The target is a reverse transcriptase zinc-binding domain-containing protein from Paniceae.

Target sequence, possibly a single domain of the protein: MSRQWPCNPVCSLCNQEQETAAHLVLHCSFARQVWERMEEWTQQLVRLPENGIEIVDWWQKELVQLPKKTRKLKAAMMMYCAWNLLKERNRRVFEQKIKNPAEVMQEIKLEVDTRKLACGGPEFS

Starting nanobody, numbered sequentially along the chain: QVQLVESGGGLVQAGGSLRLSCAASGFTSIPLIMAWYRQAPGKEREWVAAIFVFLDSTKYADSVKGRFTISRDNAKNTVYLQMNSLKPEDTAVYYCYVMSNRMYWGQGTQVTVSA

In silico complex, binder last:
Amino acid sequence: MSRQWPCNPVCSLCNQEQETAAHLVLHCSFARQVWERMEEWTQQLVRLPENGIEIVDWWQKELVQLPKKTRKLKAAMMMYCAWNLLKERNRRVFEQKIKNPAEVMQEIKLEVDTRKLACGGPEFS
Amino acid sequence: QVQLVESGGGLVQAGGSLRLSCAASGFTSIPLIMAWYRQAPGKEREWVAAIFVFLDSTKYADSVKGRFTISRDNAKNTVYLQMNSLKPEDTAVYYCYVMSNRMYWGQGTQVTVSA
């Protein structure tokens, strides 16, 4: 009889819950610390994800009925944060290297600054 | 069921080109990120290129900038990696990666660049 393993591995960011995409990106305690920093840095443009929401529902809900310019800006910030959480997860899994939430936030800020130079993005302090 | 099928790998001499394809099927949610990763023998898996679907924008690892191009055909649910000016250092198994409501990996396709 095959050995019983959890359906999903434990999340490498928080080491506390089973990993799903929604957990990793939105609901993990590590992820929430990064989203809290994003919320503060973007002056509430990006908001801490609602508990239990699925990624596609979250994406649609946060971006509905916004002016086109605001929607593009907010979507970019949400995607950079999600991408950097994914990169950190993969760094831990494949490279066995770790950044804390503040370091992940710094990477997000660097990516936003680089995008701003190319595309005229937002300026946050 | 979600399936990611890579193709286009093979053996090529240095300076040559290959185009990788990843056909994605079975998705019920719109992809957020589509990407290529690679793993060389004895090394850790690393990202190569990514497309941020809602931003219609791309990012590349420094080691491949100017040589590789990621693109997609949303109508066919396919992502491509055009690899030019290939080097022996590009030898690896290349993996398609898609994030939507879950994270999905392809089985990989071998790329071998001979000197």

None of these binders has been made or tested, so all structures and binding effects are predictions.

## Variant 1: Y97I and R102K

Two CDR3 substitutions, Y97I and R102K, leave predicted binding about the same. Binder Y97 rests against target L86, whereas the smaller isoleucine only grazes target N90. R102 hydrogen-bonds to target N8, while the lysine just brushes A21. Next door, binder M103 trades target E19 and A21 for R89. The contacts rearrange without a net gain, and the starting design remains the reference, the design on which the next variant is built.

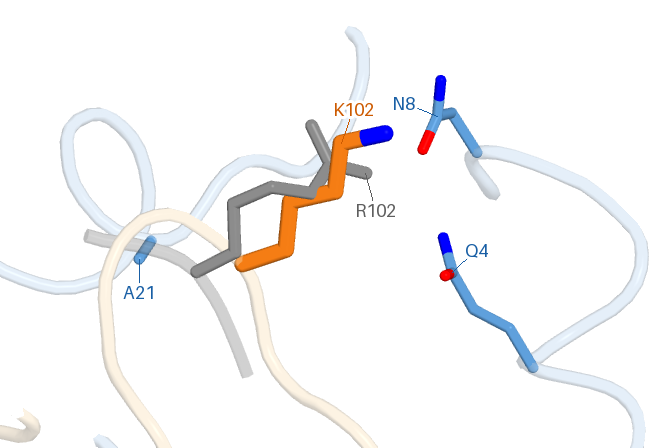
R102K near target Q4, N8 and A21, with the old side chain in gray, the new one in orange and target residues in blue. These views use one predicted model apiece and draw its polar contacts as dashes; a bond that most other predictions lack is treated as absent in the text.

## Variant 2: A50Q and N101D

A50Q in CDR2 with N101D in CDR3 is predicted to destabilize the complex. In the reference, A50 sits against target W83 and N101 lightly touches target A21; the variant cannot be placed reliably. Glutamine may be too large for the space beside the tryptophan, or the new negative charge may be unwelcome, but the pair does not separate these possibilities.

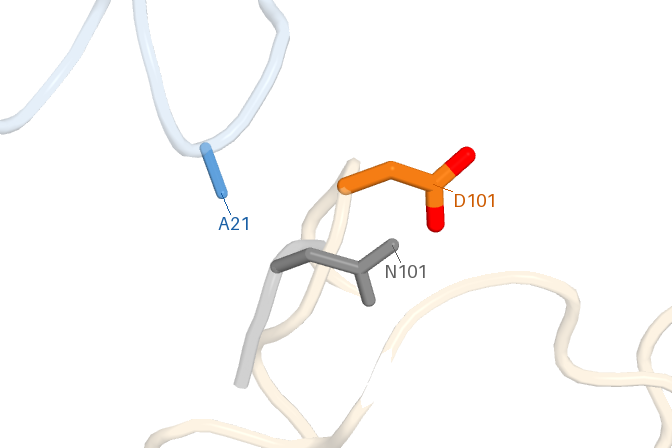
N101D beside target A21.

## Variant 3: F52M and S100V

With F52M in CDR2 and S100V in CDR3, predicted binding is weaker. The F52 ring lies against target M79, Y80 and W83, while S100 only skims target A21 and I55. The variant has no dependable binding geometry to compare. A flexible methionine might fill the hydrophobic patch less well than the ring does, although the valine could also be responsible.

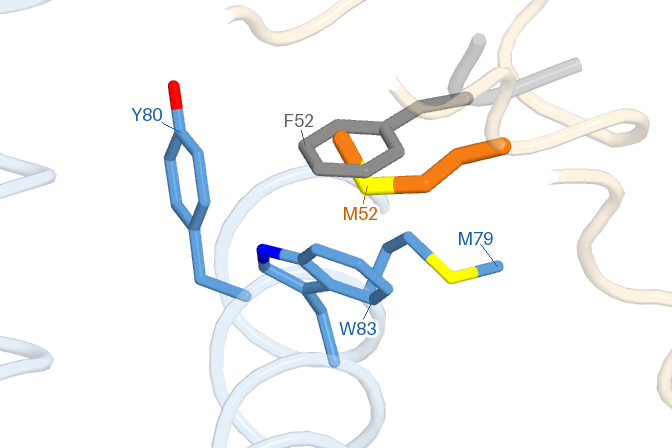
F52M with target M79, Y80 and W83.

## Variant 4: L55V and Y97F

Combining L55V in CDR2 with Y97F in CDR3 is predicted to stabilize the complex. L55 contacts target A75, A76 and M79; the shorter valine keeps M79 and meets W59. F97 holds the tyrosine's contact with target L86, and shedding the hydroxyl may suit that nonpolar neighbor. Either substitution could account for the gain, which comes even though binder I33 loses target M79 and binder F52 loses target Y80. Both are carried into the new reference.

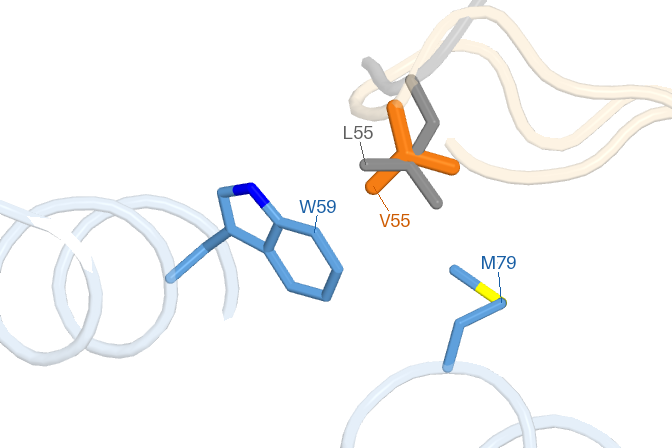
L55V with target W59 and M79, the old binder laid onto the new pose.

## Variant 5: F52V and R102N

The variant carrying F52V and R102N is much less likely to bind, by the model. In the reference, F52 leans on target M79 and W83, and R102 now makes only glancing contact with target Q18, E19 and A21. The variant's position is uncertain. Valine may be too short to reach the hydrophobic patch, but the loss of length and charge at 102 could contribute too.

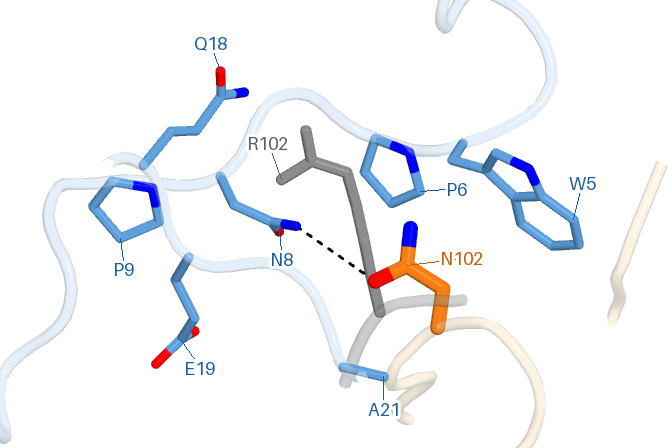
R102N among target residues including N8, Q18, E19 and A21.

## Variant 6: F52Y

F52Y alone makes predicted binding far weaker. The phenylalanine's contacts with target M79 and W83 give way to a complex that cannot be modelled with confidence. Since the only addition is a hydroxyl, the likely explanation is that the site has no room beyond the ring tip, or that it buries a polar group without a suitable partner.

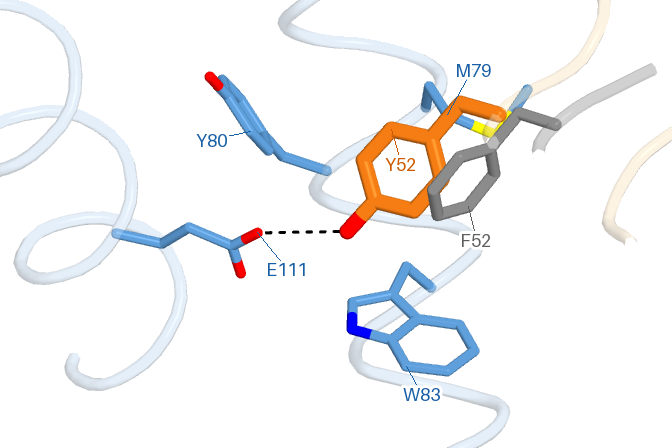
F52Y with target M79, Y80, W83 and E111.

## Variant 7: L32R and M103R

L32R in CDR1 and M103R in CDR3 are together predicted to destabilize the complex severely. L32 normally meets target I55, and M103 lies along target E19, A21 and L24. No reliable arrangement emerges with the arginines. Both put charge where a nonpolar side chain was in contact, and any attraction to target E19 is apparently not enough to compensate.

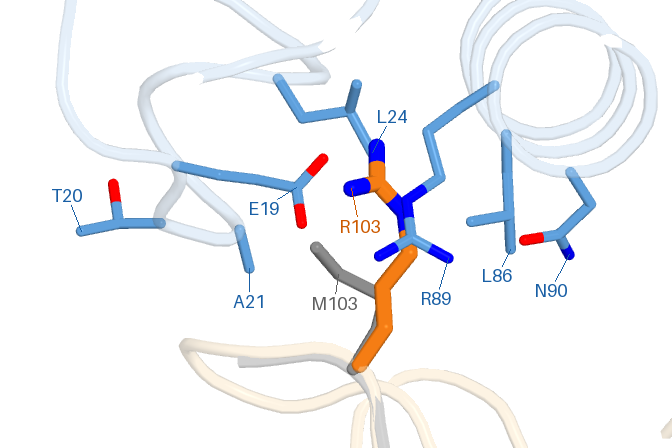
M103R near target E19, A21, L24 and R89, the variant laid onto the earlier design's pose.

## Variant 8: L32K and R102K

Predicted binding is far weaker with L32K and R102K. The reference has L32 against target I55 and R102 at the fringe of target Q18, E19 and A21, while the variant has no well-defined placement. R102K was tolerated in variant 1, so suspicion falls on the charge introduced beside target I55. That is only an inference, since the background and accompanying substitution differ.

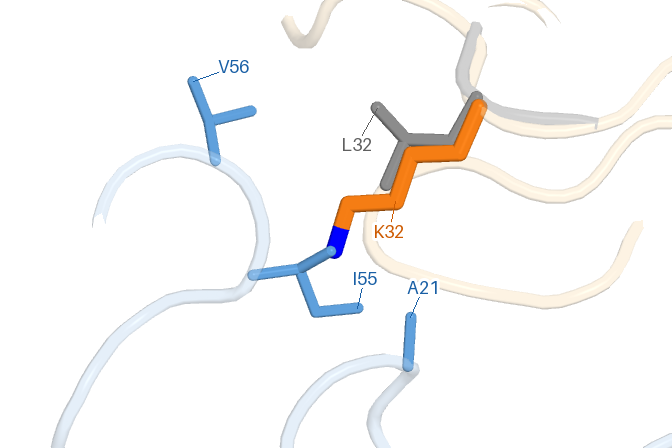
L32K near target A21, I55 and V56, the variant laid onto the earlier design's pose.

## Variant 9: R102V

On its own, R102V leaves the nanobody less likely to bind, by the model. Arginine brushes target Q18, E19 and A21, but valine reaches only A21. A hydrogen bond appears elsewhere, between binder K59 and target Y80, without making up the difference. A long, positive side chain may be useful near the acidic E19, which would fit the tolerance of lysine in variant 1.

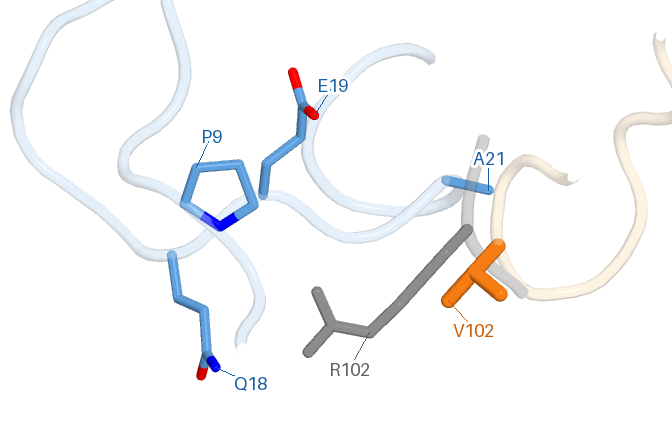
R102V with target P9, Q18, E19 and A21.

## Variant 10: M103Y

The single CDR3 substitution M103Y is predicted to destabilize the complex greatly. Methionine fits against target E19, A21 and L24, and with tyrosine the binder no longer settles into a credible position. This stretch of the target probably accommodates a slim, flexible chain better than a rigid ring with a polar tip.

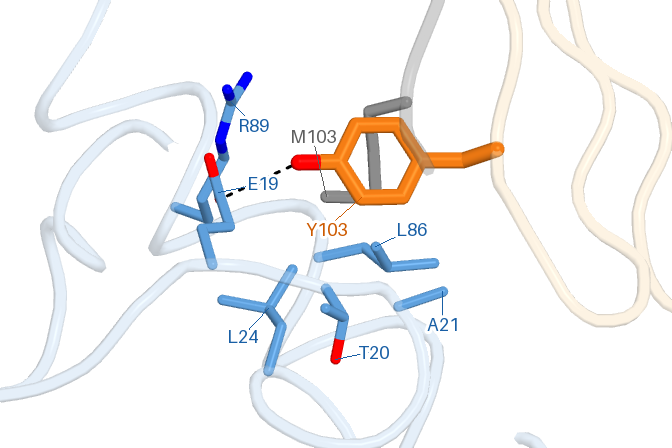
M103Y with target E19, T20, A21, L24, L86 and R89.

## Variant 11: F54A and M103E

Pairing F54A in CDR2 with M103E gives much weaker predicted binding. Alanine removes the ring that lies against target W59. Glutamate brings a negative charge to the site methionine occupies beside target E19, A21 and L24. Lost hydrophobic contact and repulsion from E19 are both plausible, but the variant's geometry is uncertain and neither substitution is tried alone.

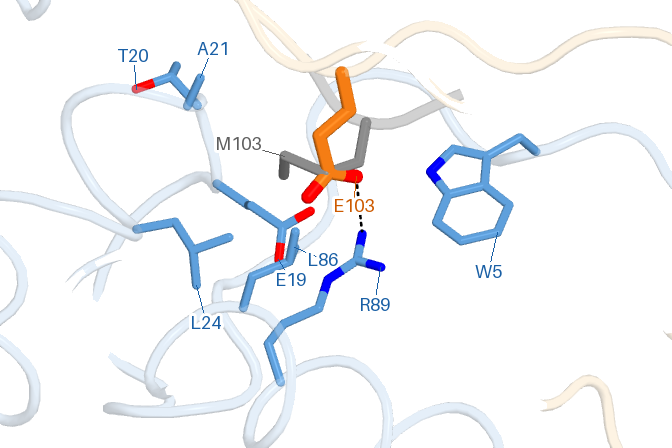
M103E among target residues including E19, A21, L24 and R89.

## Variant 12: S57D and S100Y

Pairing S57D in CDR2 with S100Y in CDR3 gives much stronger predicted binding. S57 has no consistent partner, whereas aspartate forms a salt bridge with target R115. Y100, like the serine before it, only grazes target A21. Hydrophobic contact also spreads: binder L32 gains target M79, F54 gains target I55, and V55 gains target A75. The salt bridge is an appealing explanation, though the tyrosine could be helping indirectly. This variant becomes the reference.

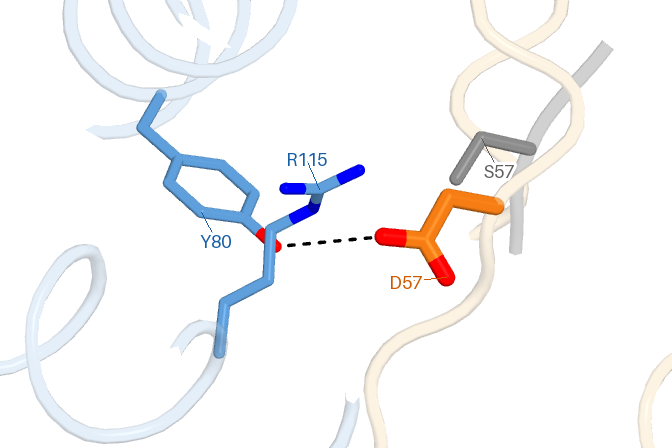
S57D with target Y80 and R115.

## Variant 13: F52E

By the model, F52E makes the nanobody far less likely to bind. In the current reference, F52 touches target M79, Y80 and W83; with glutamate there is no trustworthy placement. Burying a carboxylate among methionine and aromatic side chains would strip away its water with little in return, which probably explains the loss.

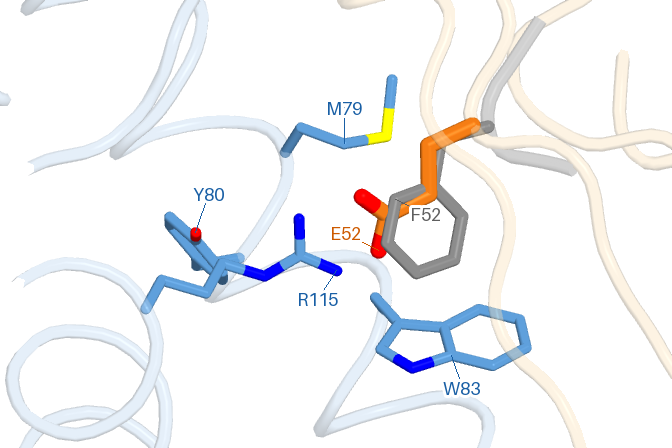
F52E with target M79, Y80, W83 and R115.

## Variant 14: M99E and R102Q

A large destabilization is predicted for M99E with R102Q, both in CDR3. M99 nestles among target A21, V25 and L86, and R102 now rests on target N8. The variant's contacts cannot be read with confidence. Glutamate seems a poor match for such a nonpolar site, while glutamine removes a positive charge that may also matter.

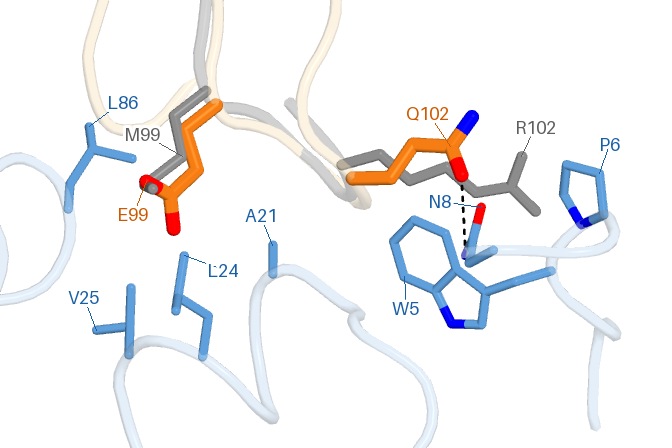
M99E and R102Q among target residues including N8, A21, V25 and L86.

## Variant 15: F52L

By the model, F52L makes the nanobody more likely to bind. Leucine keeps the ring's contacts with target M79, Y80 and W83, so aromaticity is not required here. Nearby, the salt bridge from binder D57 to target R115 disappears, and one forms between binder K59 and target E111. Leucine may let CDR2 sit more comfortably, though the contacts alone do not explain the gain. F52L joins the reference.

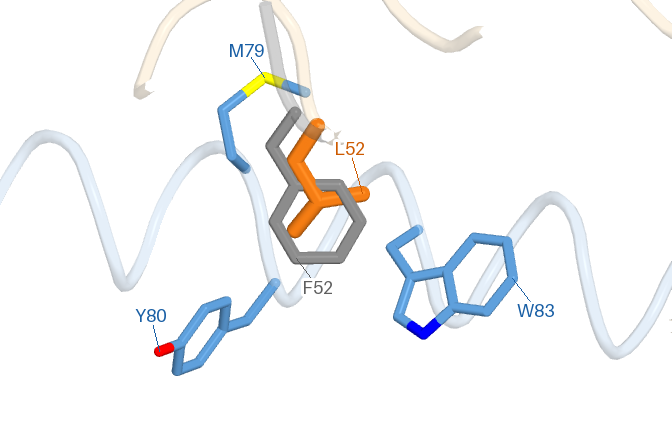
F52L with target M79, Y80 and W83.

## Variant 16: I33M and F97Y

With I33M in CDR1 and the CDR3 reversion F97Y, predicted binding is far weaker. I33 contacts target M79, W83 and L86, and methionine retains only W83 and L86. Y97 still meets target L86. Elsewhere, binder F54 loses target I55, and the bridge from binder K59 to target E111 breaks. Isoleucine's branched shape may help seat the interface, but the restored hydroxyl could share the blame. Neither substitution is kept.

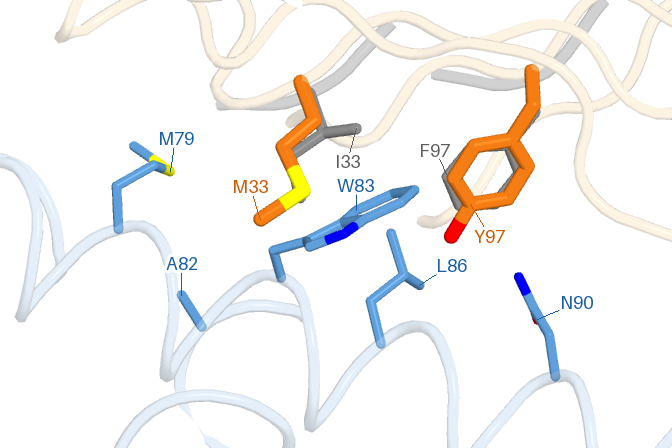
I33M and F97Y with target M79, A82, W83, L86 and N90.

## The final design

The best design is variant 15, which carries F52L, L55V, S57D, Y97F and S100Y. Its predicted binding is far stronger than that of the starting nanobody, and its interface is modelled with confidence.

Final sequence: QVQLVESGGGLVQAGGSLRLSCAASGFTSIPLIMAWYRQAPGKEREWVAAILVFVDDTKYADSVKGRFTISRDNAKNTVYLQMNSLKPEDTAVYYCFVMYNRMYWGQGTQVTVSA

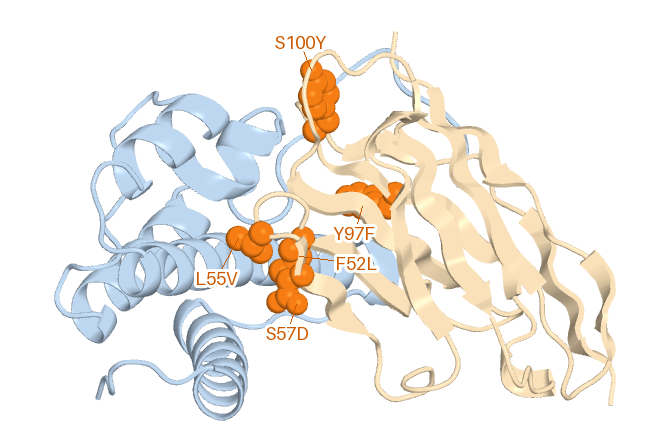
The whole final complex, with the target in pale blue, the binder in pale orange and side chains that differ from the start as orange spheres.

## What this target wants

The predictions favor a closely fitted nonpolar surface over the target helix bearing M79, Y80, W83 and L86, supplied by binder I33, W47, A50, L52 and F97. Position 52 is the best characterized: leucine does best, phenylalanine serves, and tyrosine or glutamate is heavily penalized. Binder L32, F54 and V55 extend this surface over target I55, W59 and A75. In CDR3, M99 covers target A21, L24, V25 and L86, and a slim, flexible M103 lies against target E19 and L24.

Around this core, the predictions favor complementary polar side chains. Binder D57 ends up hydrogen-bonded to target Y80, K59 pairs with target E111, and the N101 backbone bonds to that of target A21. A long, positive residue appears preferable at 102, beside target N8. The framework adds a hydrogen bond from Y37 to target N90 and contacts from R45 and W105 to target F94, although these positions were never varied.

The changes to avoid are tyrosine at binder positions 52 or 103, glutamate at 52 and valine at 102, each of which weakens predicted binding on its own. Charge at 32, 99 or 103, extra bulk at 50, methionine at 33 and loss of the ring at 54 also look unfavorable, but that evidence comes only from paired substitutions.